# Swapping side chains on a minibinder for a mycobacterial Clp R domain

The binder covered a largely helical surface of a Clp R domain-containing protein from Mycobacterium avium complex. Nonpolar side chains lined the middle of this surface, with charged residues and a loop along its edges. Every structure and outcome described here came from prediction, and no binding was measured.

Target sequence (possibly one domain of the full protein): MMFERFPAHARRAVVWAQEEARMLNHDYIGTEHFLLGLIHETDGVAAQSLQTFGITLEDARSAVENTIGRGEHPAFGHIPFTPAAKHTLEQSLREALQLNHDHIGTEHLLLSLIATGDGDGPKLLASLTESSSDELRRQILDYLAG

Starting minibinder, 67 residues: MEEDKEIQLAILKLELLLMKFQFKMYKKAYKKDPKMSKKEKKELKKMIKRLKKEIKMYEKKLKKMQQ

Predicted starting complex, target first:
Amino acid sequence: MMFERFPAHARRAVVWAQEEARMLNHDYIGTEHFLLGLIHETDGVAAQSLQTFGITLEDARSAVENTIGRGEHPAFGHIPFTPAAKHTLEQSLREALQLNHDHIGTEHLLLSLIATGDGDGPKLLASLTESSSDELRRQILDYLAG
Amino acid sequence: MEEDKEIQLAILKLELLLMKFQFKMYKKAYKKDPKMSKKEKKELKKMIKRLKKEIKMYEKKLKKMQQ
Repeated sequence: MMFERFPAHARRAVVWAQEEARMLNHDYIGTEHFLLGLIHETDGVAAQSLQTFGITLEDARSAVENTIGRGEHPAFGHIPFTPAAKHTLEQSLREALQLNHDHIGTEHLLLSLIATGDGDGPKLLASLTESSSDELRRQILDYLAG
Repeated sequence: MEEDKEIQLAILKLELLLMKFQFKMYKKAYKKDPKMSKKEKKELKKMIKRLKKEIKMYEKKLKKMQQ
């Protein structure tokens, strides 16, 4: 059962992504909101890894707002995933399988963001660090091994 | 084919998780915010009712996909 493979902190990161989208009055959850949610979930491996690159939640929120802007009206009720966000979720399973992991953690969502390059999330991530995508991926994998 | 179905089920379950979290937060705000105006409470009550209907619709979709 694939959903049950998401541990609590990965599910919380997705909840944070919805709340970040709602705070920006966006009526969709995109890969930029996944980035914010991953950073926000400080107990997750993704947040801890991103911290080593010097990426803060405040800087990431500013980057999202400055690049994408705020929506005009509050988003109420169901906020759907964009096609790019769905693709990122799908790839996170493949990242976990490639590592022979039996869970889909925040680390796999982050690796998926990097691997797919879909939507605004990966672009914003690249703007927040001087590290290349290959270096980010390698450092995340090294962090998981440590 | 089976992996595609499992992925779609997982995404649907995540969408339900998000809707249920928002439903809980709206209900909490409705009951606990003493500063909320009468107009704001009325609008929030409408949103809670709509979200409950959407949750039921998605639960039905989930059950149908699991058949």

The binder's first helix ran from target M2 and F3, across F81 and L89, to R22. Its second helix met the target loop at F76, G77 and H78. A script chose the swaps, all in the binder, and each candidate was compared with the working design, the best up to that point.

## 1. E6Y/E15K

Binder E6 lay against target M2, and binder E15 against target F81. Predicted affinity fell sharply, and the working design was unchanged. The candidate had no reliable pose, so there were no new contacts to read. Either the added ring or the charge reversal could have been responsible.

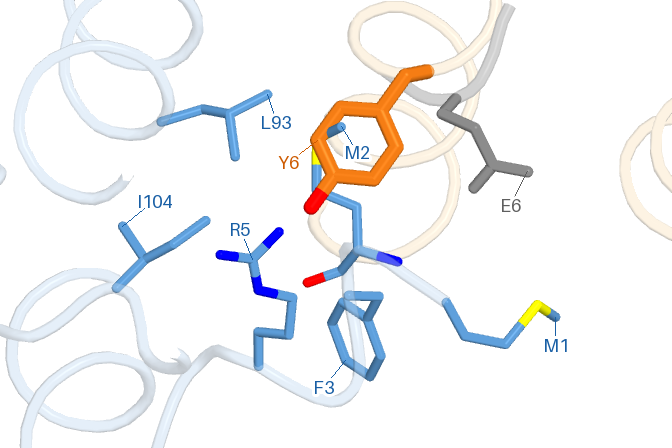
E6Y laid onto the earlier design's pose near target M2, F3, R5 and L93, with the old side chain gray, the new one orange and target residues blue. In every panel, a dashed line is a polar contact in that particular model; some don't hold up in repeat predictions, and the text doesn't count them.

## 2. L14W/E15W

Binder L14 sat among target F3, F6, F81 and L89, while its neighbor E15 touched target F81. The pair was predicted to be severely damaging and was dropped. No dependable complex emerged. Adjacent tryptophans may have been too bulky for the center of the interface.

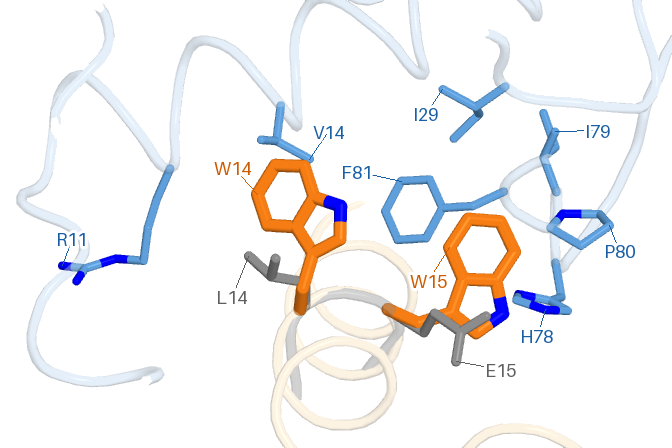
L14W/E15W laid onto the earlier design's pose near target V14, H78 and F81.

## 3. I11M/L51F

Binder I11 contacted target F81, K86 and L89, and binder L51 rested on target G77. The candidate underperformed badly in silico and was set aside. Its placement was uncertain. Both swaps kept nonpolar character, suggesting that shape mattered at one or both sites.

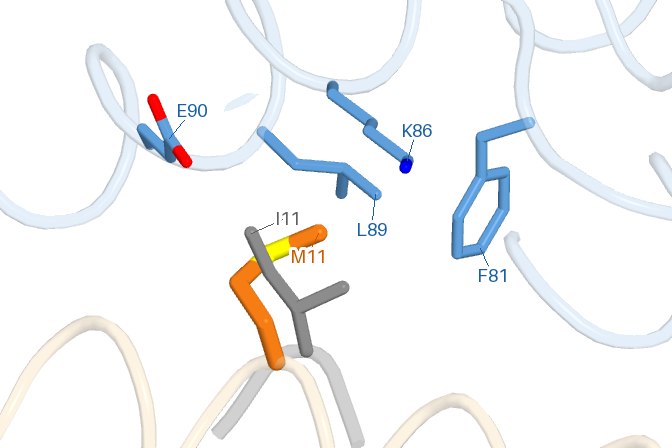
I11M with target F81, K86, L89 and E90.

## 4. Q22N/M47E

Binder Q22 leaned on target R22 and hydrogen-bonded to it, while binder M47 touched target F76. The swaps were predicted to be tolerated, with essentially no change, and the working design stayed.

The shorter N22 hydrogen-bonded to target Q18, R22 and the G77 backbone, and E47 still touched target F76. However, binder L18 lost its backbone hydrogen bond to target Q18, and binder F21 lost contact with target E19. Gains and losses may have canceled.

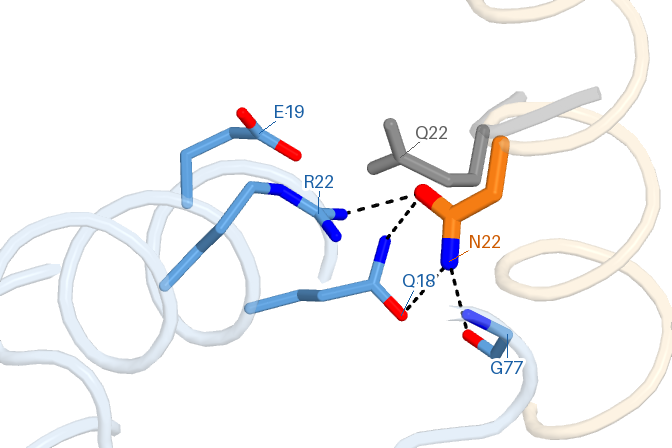
Q22N with target Q18, E19, R22 and G77.

## 5. E3D/E15K/M19F

Binder E3 only grazed target M2, R94 and L97. Binder E15 touched target F81, and binder M19 touched target H78. The result was a large predicted loss, and nothing was kept. The pose could not be trusted. E15K had now appeared twice with this outcome, which cast suspicion on the lysine without isolating it.

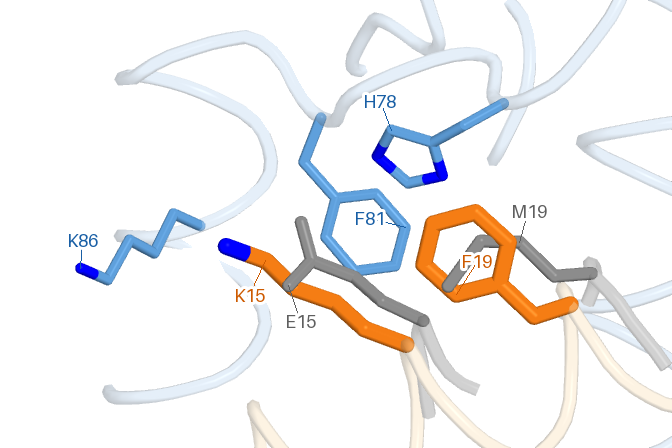
E15K and M19F with target H78, F81 and K86.

## 6. E15Q/L17V/F21I

On the binder, E15 contacted target F81, L17 contacted target R11 and V15, and F21 contacted target V15 and E19. The modelled interface deteriorated, and the candidate was dropped.

Q15 still touched target F81, but V17 met only target F3, and I21 only target V15. Binder L14 traded target F6 for V14, while the binder's K13 salt bridge to target E4 and Q22 hydrogen bond to target R22 disappeared. The smaller, branched side chains at 17 and 21 may have let the helix settle differently.

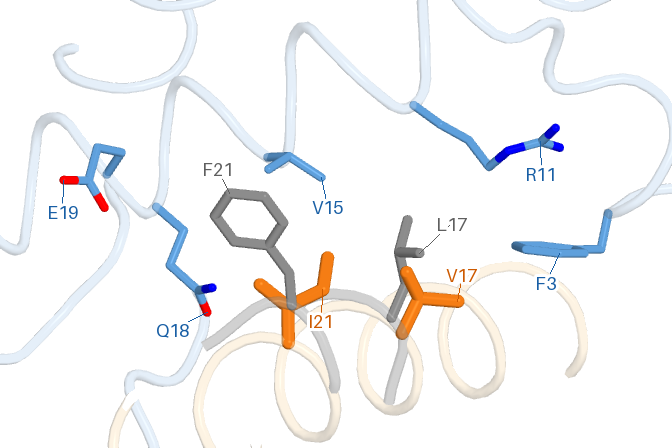
F21I and L17V with target F3, R11, V15 and E19.

## 7. L14A/Y58N

Binder L14 occupied the patch formed by target F3, F6, F81 and L89. Binder Y58 lay against target H78 and hydrogen-bonded to it. Predicted affinity fell steeply, leaving the working design in place. No credible pose was found. Alanine probably left the nonpolar patch underfilled, although the tyrosine was lost too.

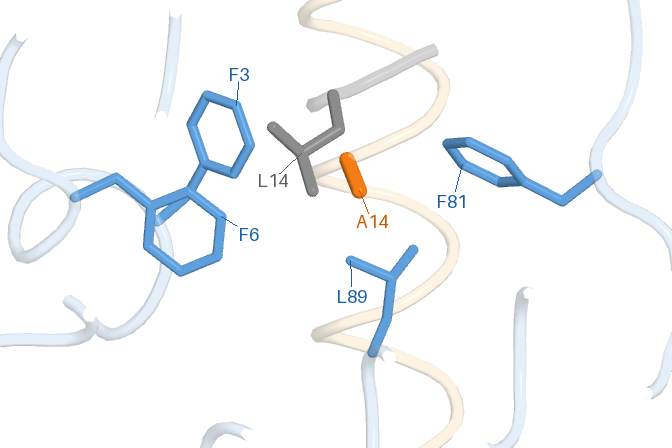
L14A with target F3, F6, F81 and L89.

## 8. A10K/L14A

Binder A10 sat against target M2 and F3, one helical turn from L14 and its contacts with target F3, F6, F81 and L89. This combination was predicted to be highly damaging and was discarded. The complex was again poorly defined. Besides shrinking L14, it put a long, charged side chain where a methyl group had met nonpolar neighbors, and either change could have hurt.

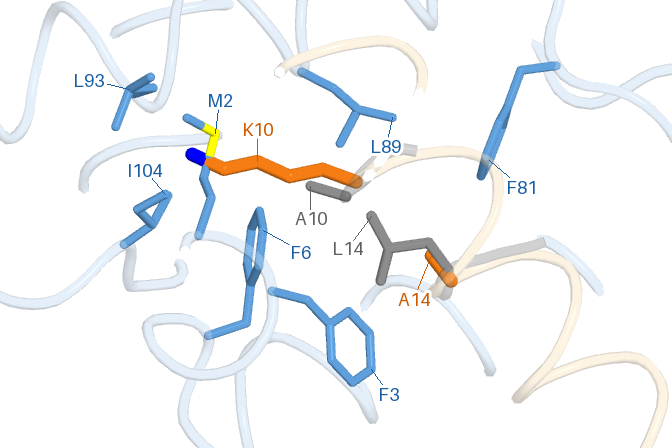
L14A and A10K laid onto the earlier design's pose near target M2, F3, F6, F81 and L89.

## 9. I7A/Y58N

Binder I7 touched target E90 and L93, and binder Y58 engaged target H78. The candidate underperformed in silico and was not kept.

A7 reached only target E90, and N58 made no stable contact. Binder L18's backbone hydrogen bond to target Q18 and binder L51's contact with target G77 also vanished. Reduced coverage was the likely cost. Because a pose survived with Y58N here, L14A looked the more disruptive swap in candidate 7.

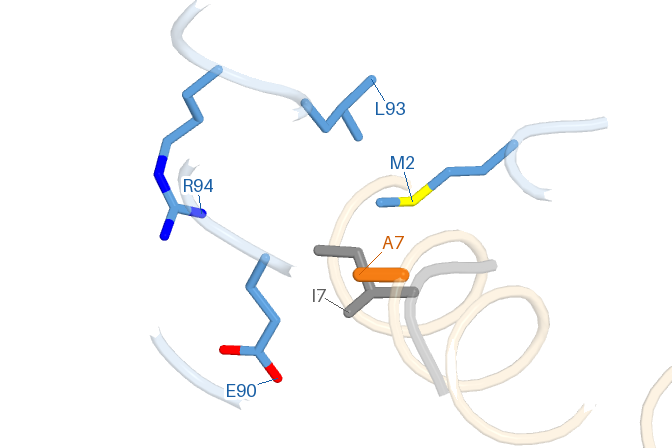
I7A with target E90, L93 and R94.

## 10. E6L/E15F/Y58F

Binder E6 touched target M2, binder E15 touched target F81, and binder Y58 hydrogen-bonded to target H78. A large predicted loss followed, so the working design stood. There was no reliable pose to inspect. The swaps removed two negative charges and a hydroxyl, and extra nonpolar surface apparently did not compensate.

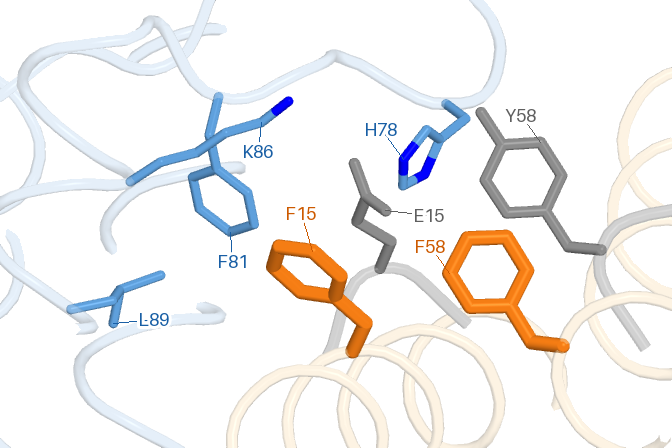
E15F and Y58F with target H78, F81, K86 and L89.

## 11. Q22K/E54D

Binder Q22 hydrogen-bonded to target R22, and binder E54 to the backbone of target H78. The candidate fell far behind in silico and was dropped. Its binding mode was unresolved. Lysine would have brought a positive charge toward the arginine, and the shorter aspartate may not have reached the loop.

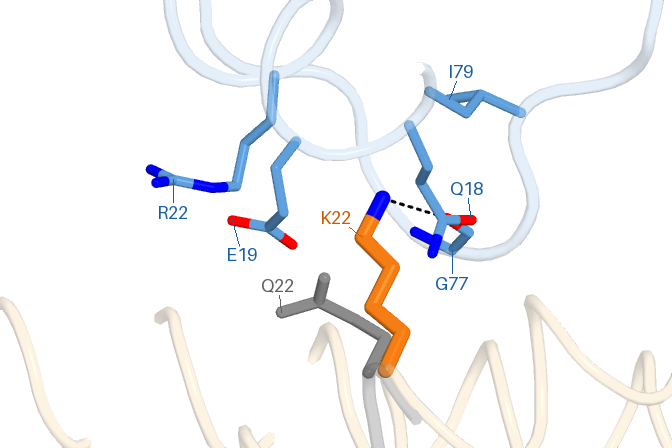
Q22K with target Q18, E19, R22 and G77.

## 12. E6F/K13W

Binder E6 touched target M2, while binder K13 lay on target F3 and formed a salt bridge with target E4. Predicted affinity rose, and this candidate became the working design.

Binder F6 contacted target M2, R5, L93 and I104, and W13 contacted target M2, F3, F6 and R11. The salt bridge was gone, binder A10 traded target F3 for F6, and binder L14 also left target F3. The rings probably buried more of this nonpolar region, though their contributions could not be separated. In hindsight, the similar tyrosine in candidate 1 may have been undone by its partner, E15K.

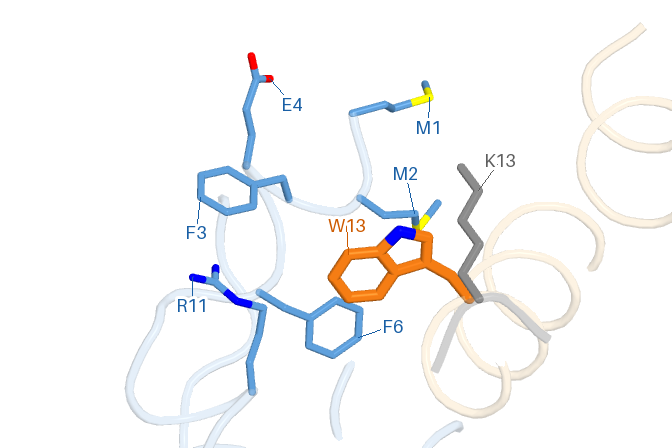
K13W with target M2, F3, E4, F6 and R11.

## 13. L18F/Y58A

Binder L18 nestled against target V14, V15, Q18 and F81, with a backbone hydrogen bond to Q18. Binder Y58 by now only brushed target H78. Predicted affinity dropped sharply, and neither swap was kept. No convincing pose remained. With Y58 already marginal, a poorly fitting ring at 18 seemed the likelier cause.

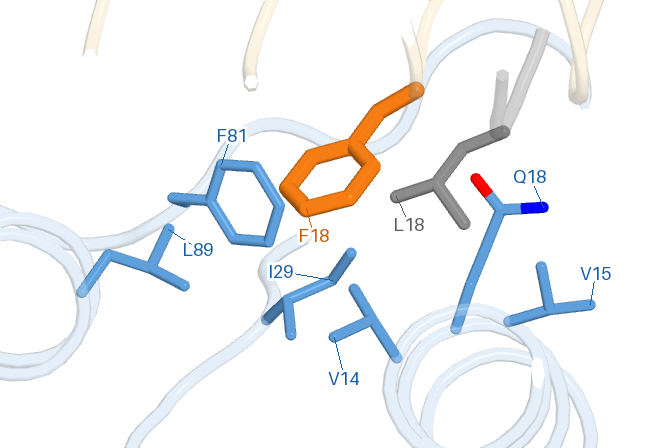
L18F with target V14, V15, Q18, I29 and F81.

## 14. I7Q/Q22N

Binder I7 rested on target E90 and L93, and binder Q22 hydrogen-bonded to target R22. The modelled interface improved, and both swaps entered the working design.

Unlike the earlier alanine, Q7 kept isoleucine's contacts, and it added a hydrogen bond to the target E90 backbone. N22 again bonded to target Q18, R22 and the G77 backbone, while binder L18 again lost its backbone bond to target Q18. The amides seemed to suit these polar edges. Q22N had been part of a neutral pair before, so the gain may have depended on Q7, the absence of M47E or the changed background.

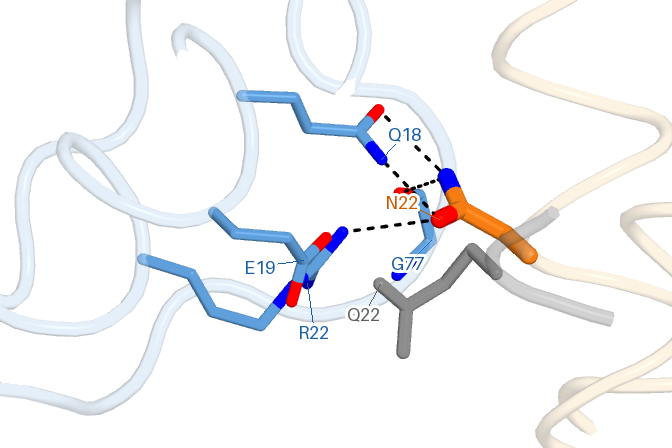
Q22N with target Q18, E19, R22 and G77.

## 15. E15G/F21L

Binder E15 now touched target H78 as well as F81, and binder F21 covered target V15 and E19. The swaps were predicted to be strongly damaging and were discarded. The binder could not be placed reliably. Glycine removed a side chain and may have loosened the helix, while leucine offered less surface than the ring.

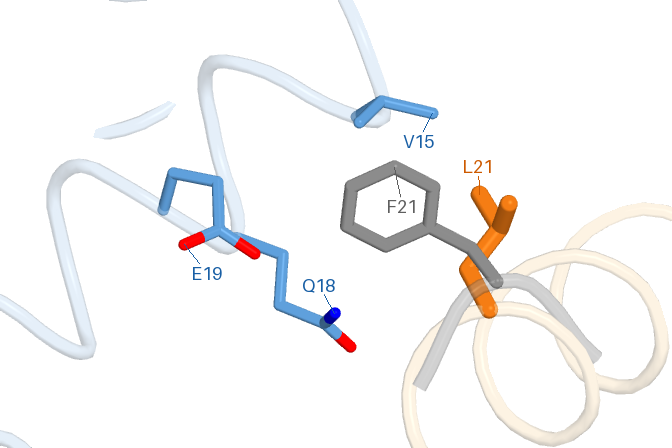
F21L with target V15, Q18 and E19.

## 16. L18K/F21N

Binder L18 contacted target V14, V15, Q18 and F81, and binder F21 contacted target V15 and E19. The modelled interface deteriorated greatly, so the working design was retained.

K18 lost target V15 but reached I29 and hydrogen-bonded to the I79 backbone, and N21 kept only target V15. Binder E15 gained a hydrogen bond to target H78, and binder L17 touched target V15. These additions probably could not pay for burying a charge and removing a ring.

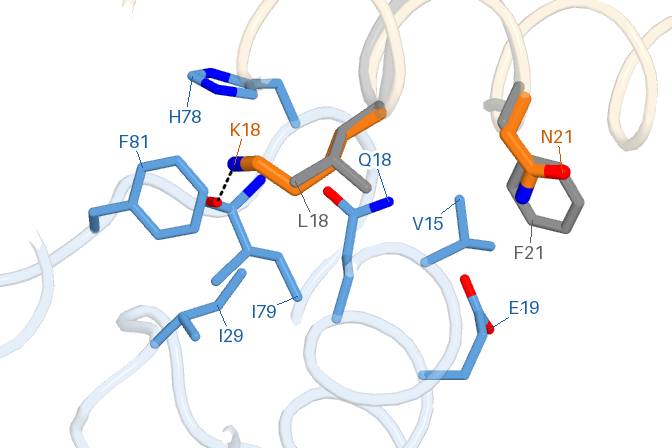
L18K/F21N with target V15, Q18, E19, I29, I79 and F81.

## 17. E3L/K20H/M47V

Binder E3 now formed a salt bridge with target R94, binder K20 had no persistent target contact, and binder M47 touched target F76. The candidate outperformed the working design in silico and replaced it.

L3 lay against target R94, H20 stayed clear of the target, and V47 kept target F76. Binder M25 newly touched target R22. That extra packing may have helped, but the contacts did not clearly explain the gain or point to one swap.

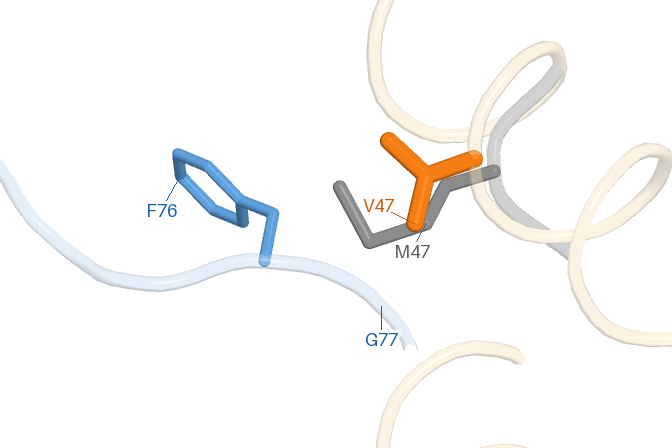
M47V with target F76 and G77.

## 18. I11M/F21Y/L51S

On the binder, I11 contacted target K86, L89 and E90, F21 contacted target V15 and E19, and L51 skimmed target G77 and H78. The outcome was a large predicted loss, and none of the swaps was carried forward.

M11 added target F81, Y21 kept the same partners, and S51 had no lasting contact. Binder E15 gained a hydrogen bond to target H78. However, binder L14 lost target F81, and both binder M25's contact and binder Y26's hydrogen bond with target R22 disappeared. Methionine may have displaced L14 from F81, which would also fit candidate 3.

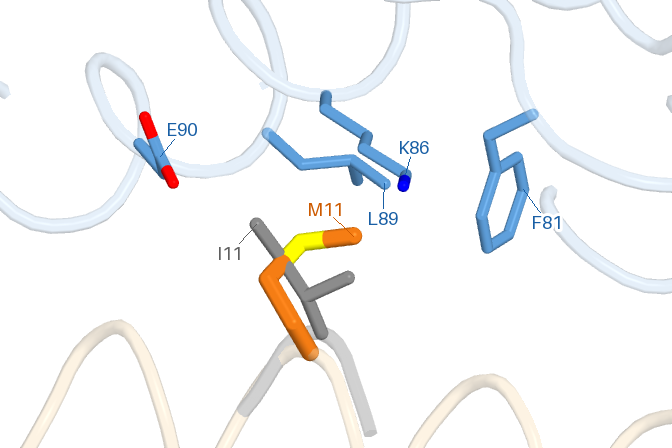
I11M with target F81, K86, L89 and E90.

## 19. W13Q/L17I

Binder W13 spread across target M2, F3, F6 and R11, and binder L17 touched target R11. Predicted affinity fell a long way, and the working design stood.

Q13 made only glancing contact with target M2 and R5, whereas I17 kept target R11 and binder I11 gained target F81. Losing the tryptophan's broad face was the likeliest cause, although L17I was not tested alone.

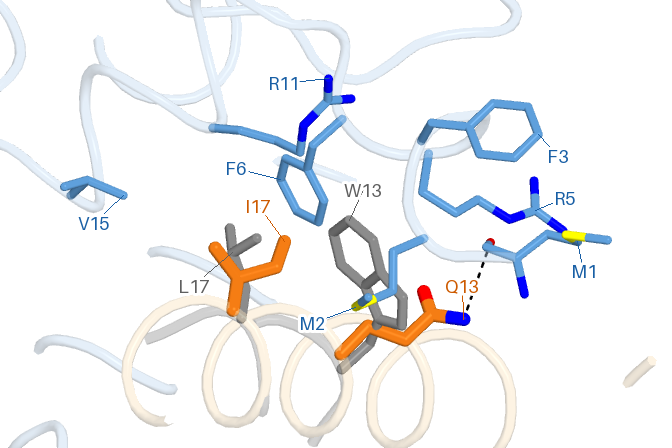
W13Q/L17I with target M2, F3, R5, F6, R11 and V15.

## The final design

Candidate 17 was the best overall, carrying E3L/E6F/I7Q/K13W/K20H/Q22N/M47V. It showed a large predicted gain over the start, and its interface was modelled with confidence.

Final sequence: MELDKFQQLAILWLELLLMHFNFKMYKKAYKKDPKMSKKEKKELKKVIKRLKKEIKMYEKKLKKMQQ

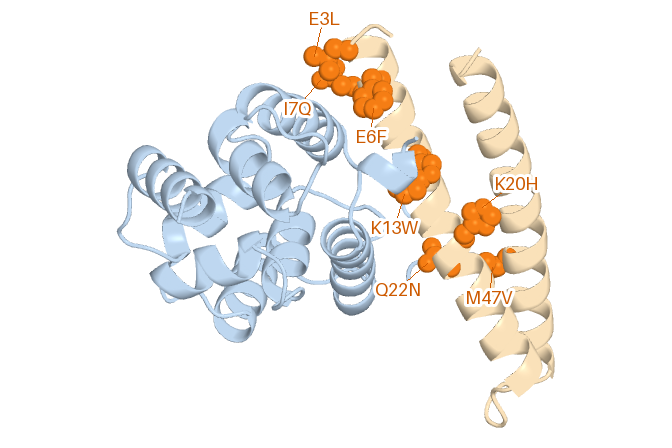
The final complex, with the target pale blue, the binder pale orange and side chains that differ from the start as orange spheres.

## What this target wants from a binder

The predictions favored a first helix with a closely fitted nonpolar center, though every swap was tested alongside others. That center consisted of binder I11 against target K86, L89 and E90, binder L14 against target F6, V14, F81 and L89, and binder L18 against target V14, V15, Q18 and F81. Medium-sized aliphatic side chains appeared to suit it best.

Aromatic rings were favored on either side, with binder F6 and W13 around target M2, a small A10 between them, and binder F21 over target V15 and E19. At the polar edges, the predictions favored neutral amides: binder Q7 by the target E90 backbone and binder N22 among target Q18, R22 and G77, with binder Y26 also bonding to R22 and G77. The second helix ended up contributing mainly V47 against target F76.

The predictions argued against shrinking or enlarging binder L14, placing a ring or charge at 18, using methionine at 11, adding lysine at 10 or 22, and giving up W13. Every candidate that replaced binder E15, L17 or F21 also underperformed in silico, so these were best left in place. New hydrogen bonds did not rescue candidates that disturbed the nonpolar center.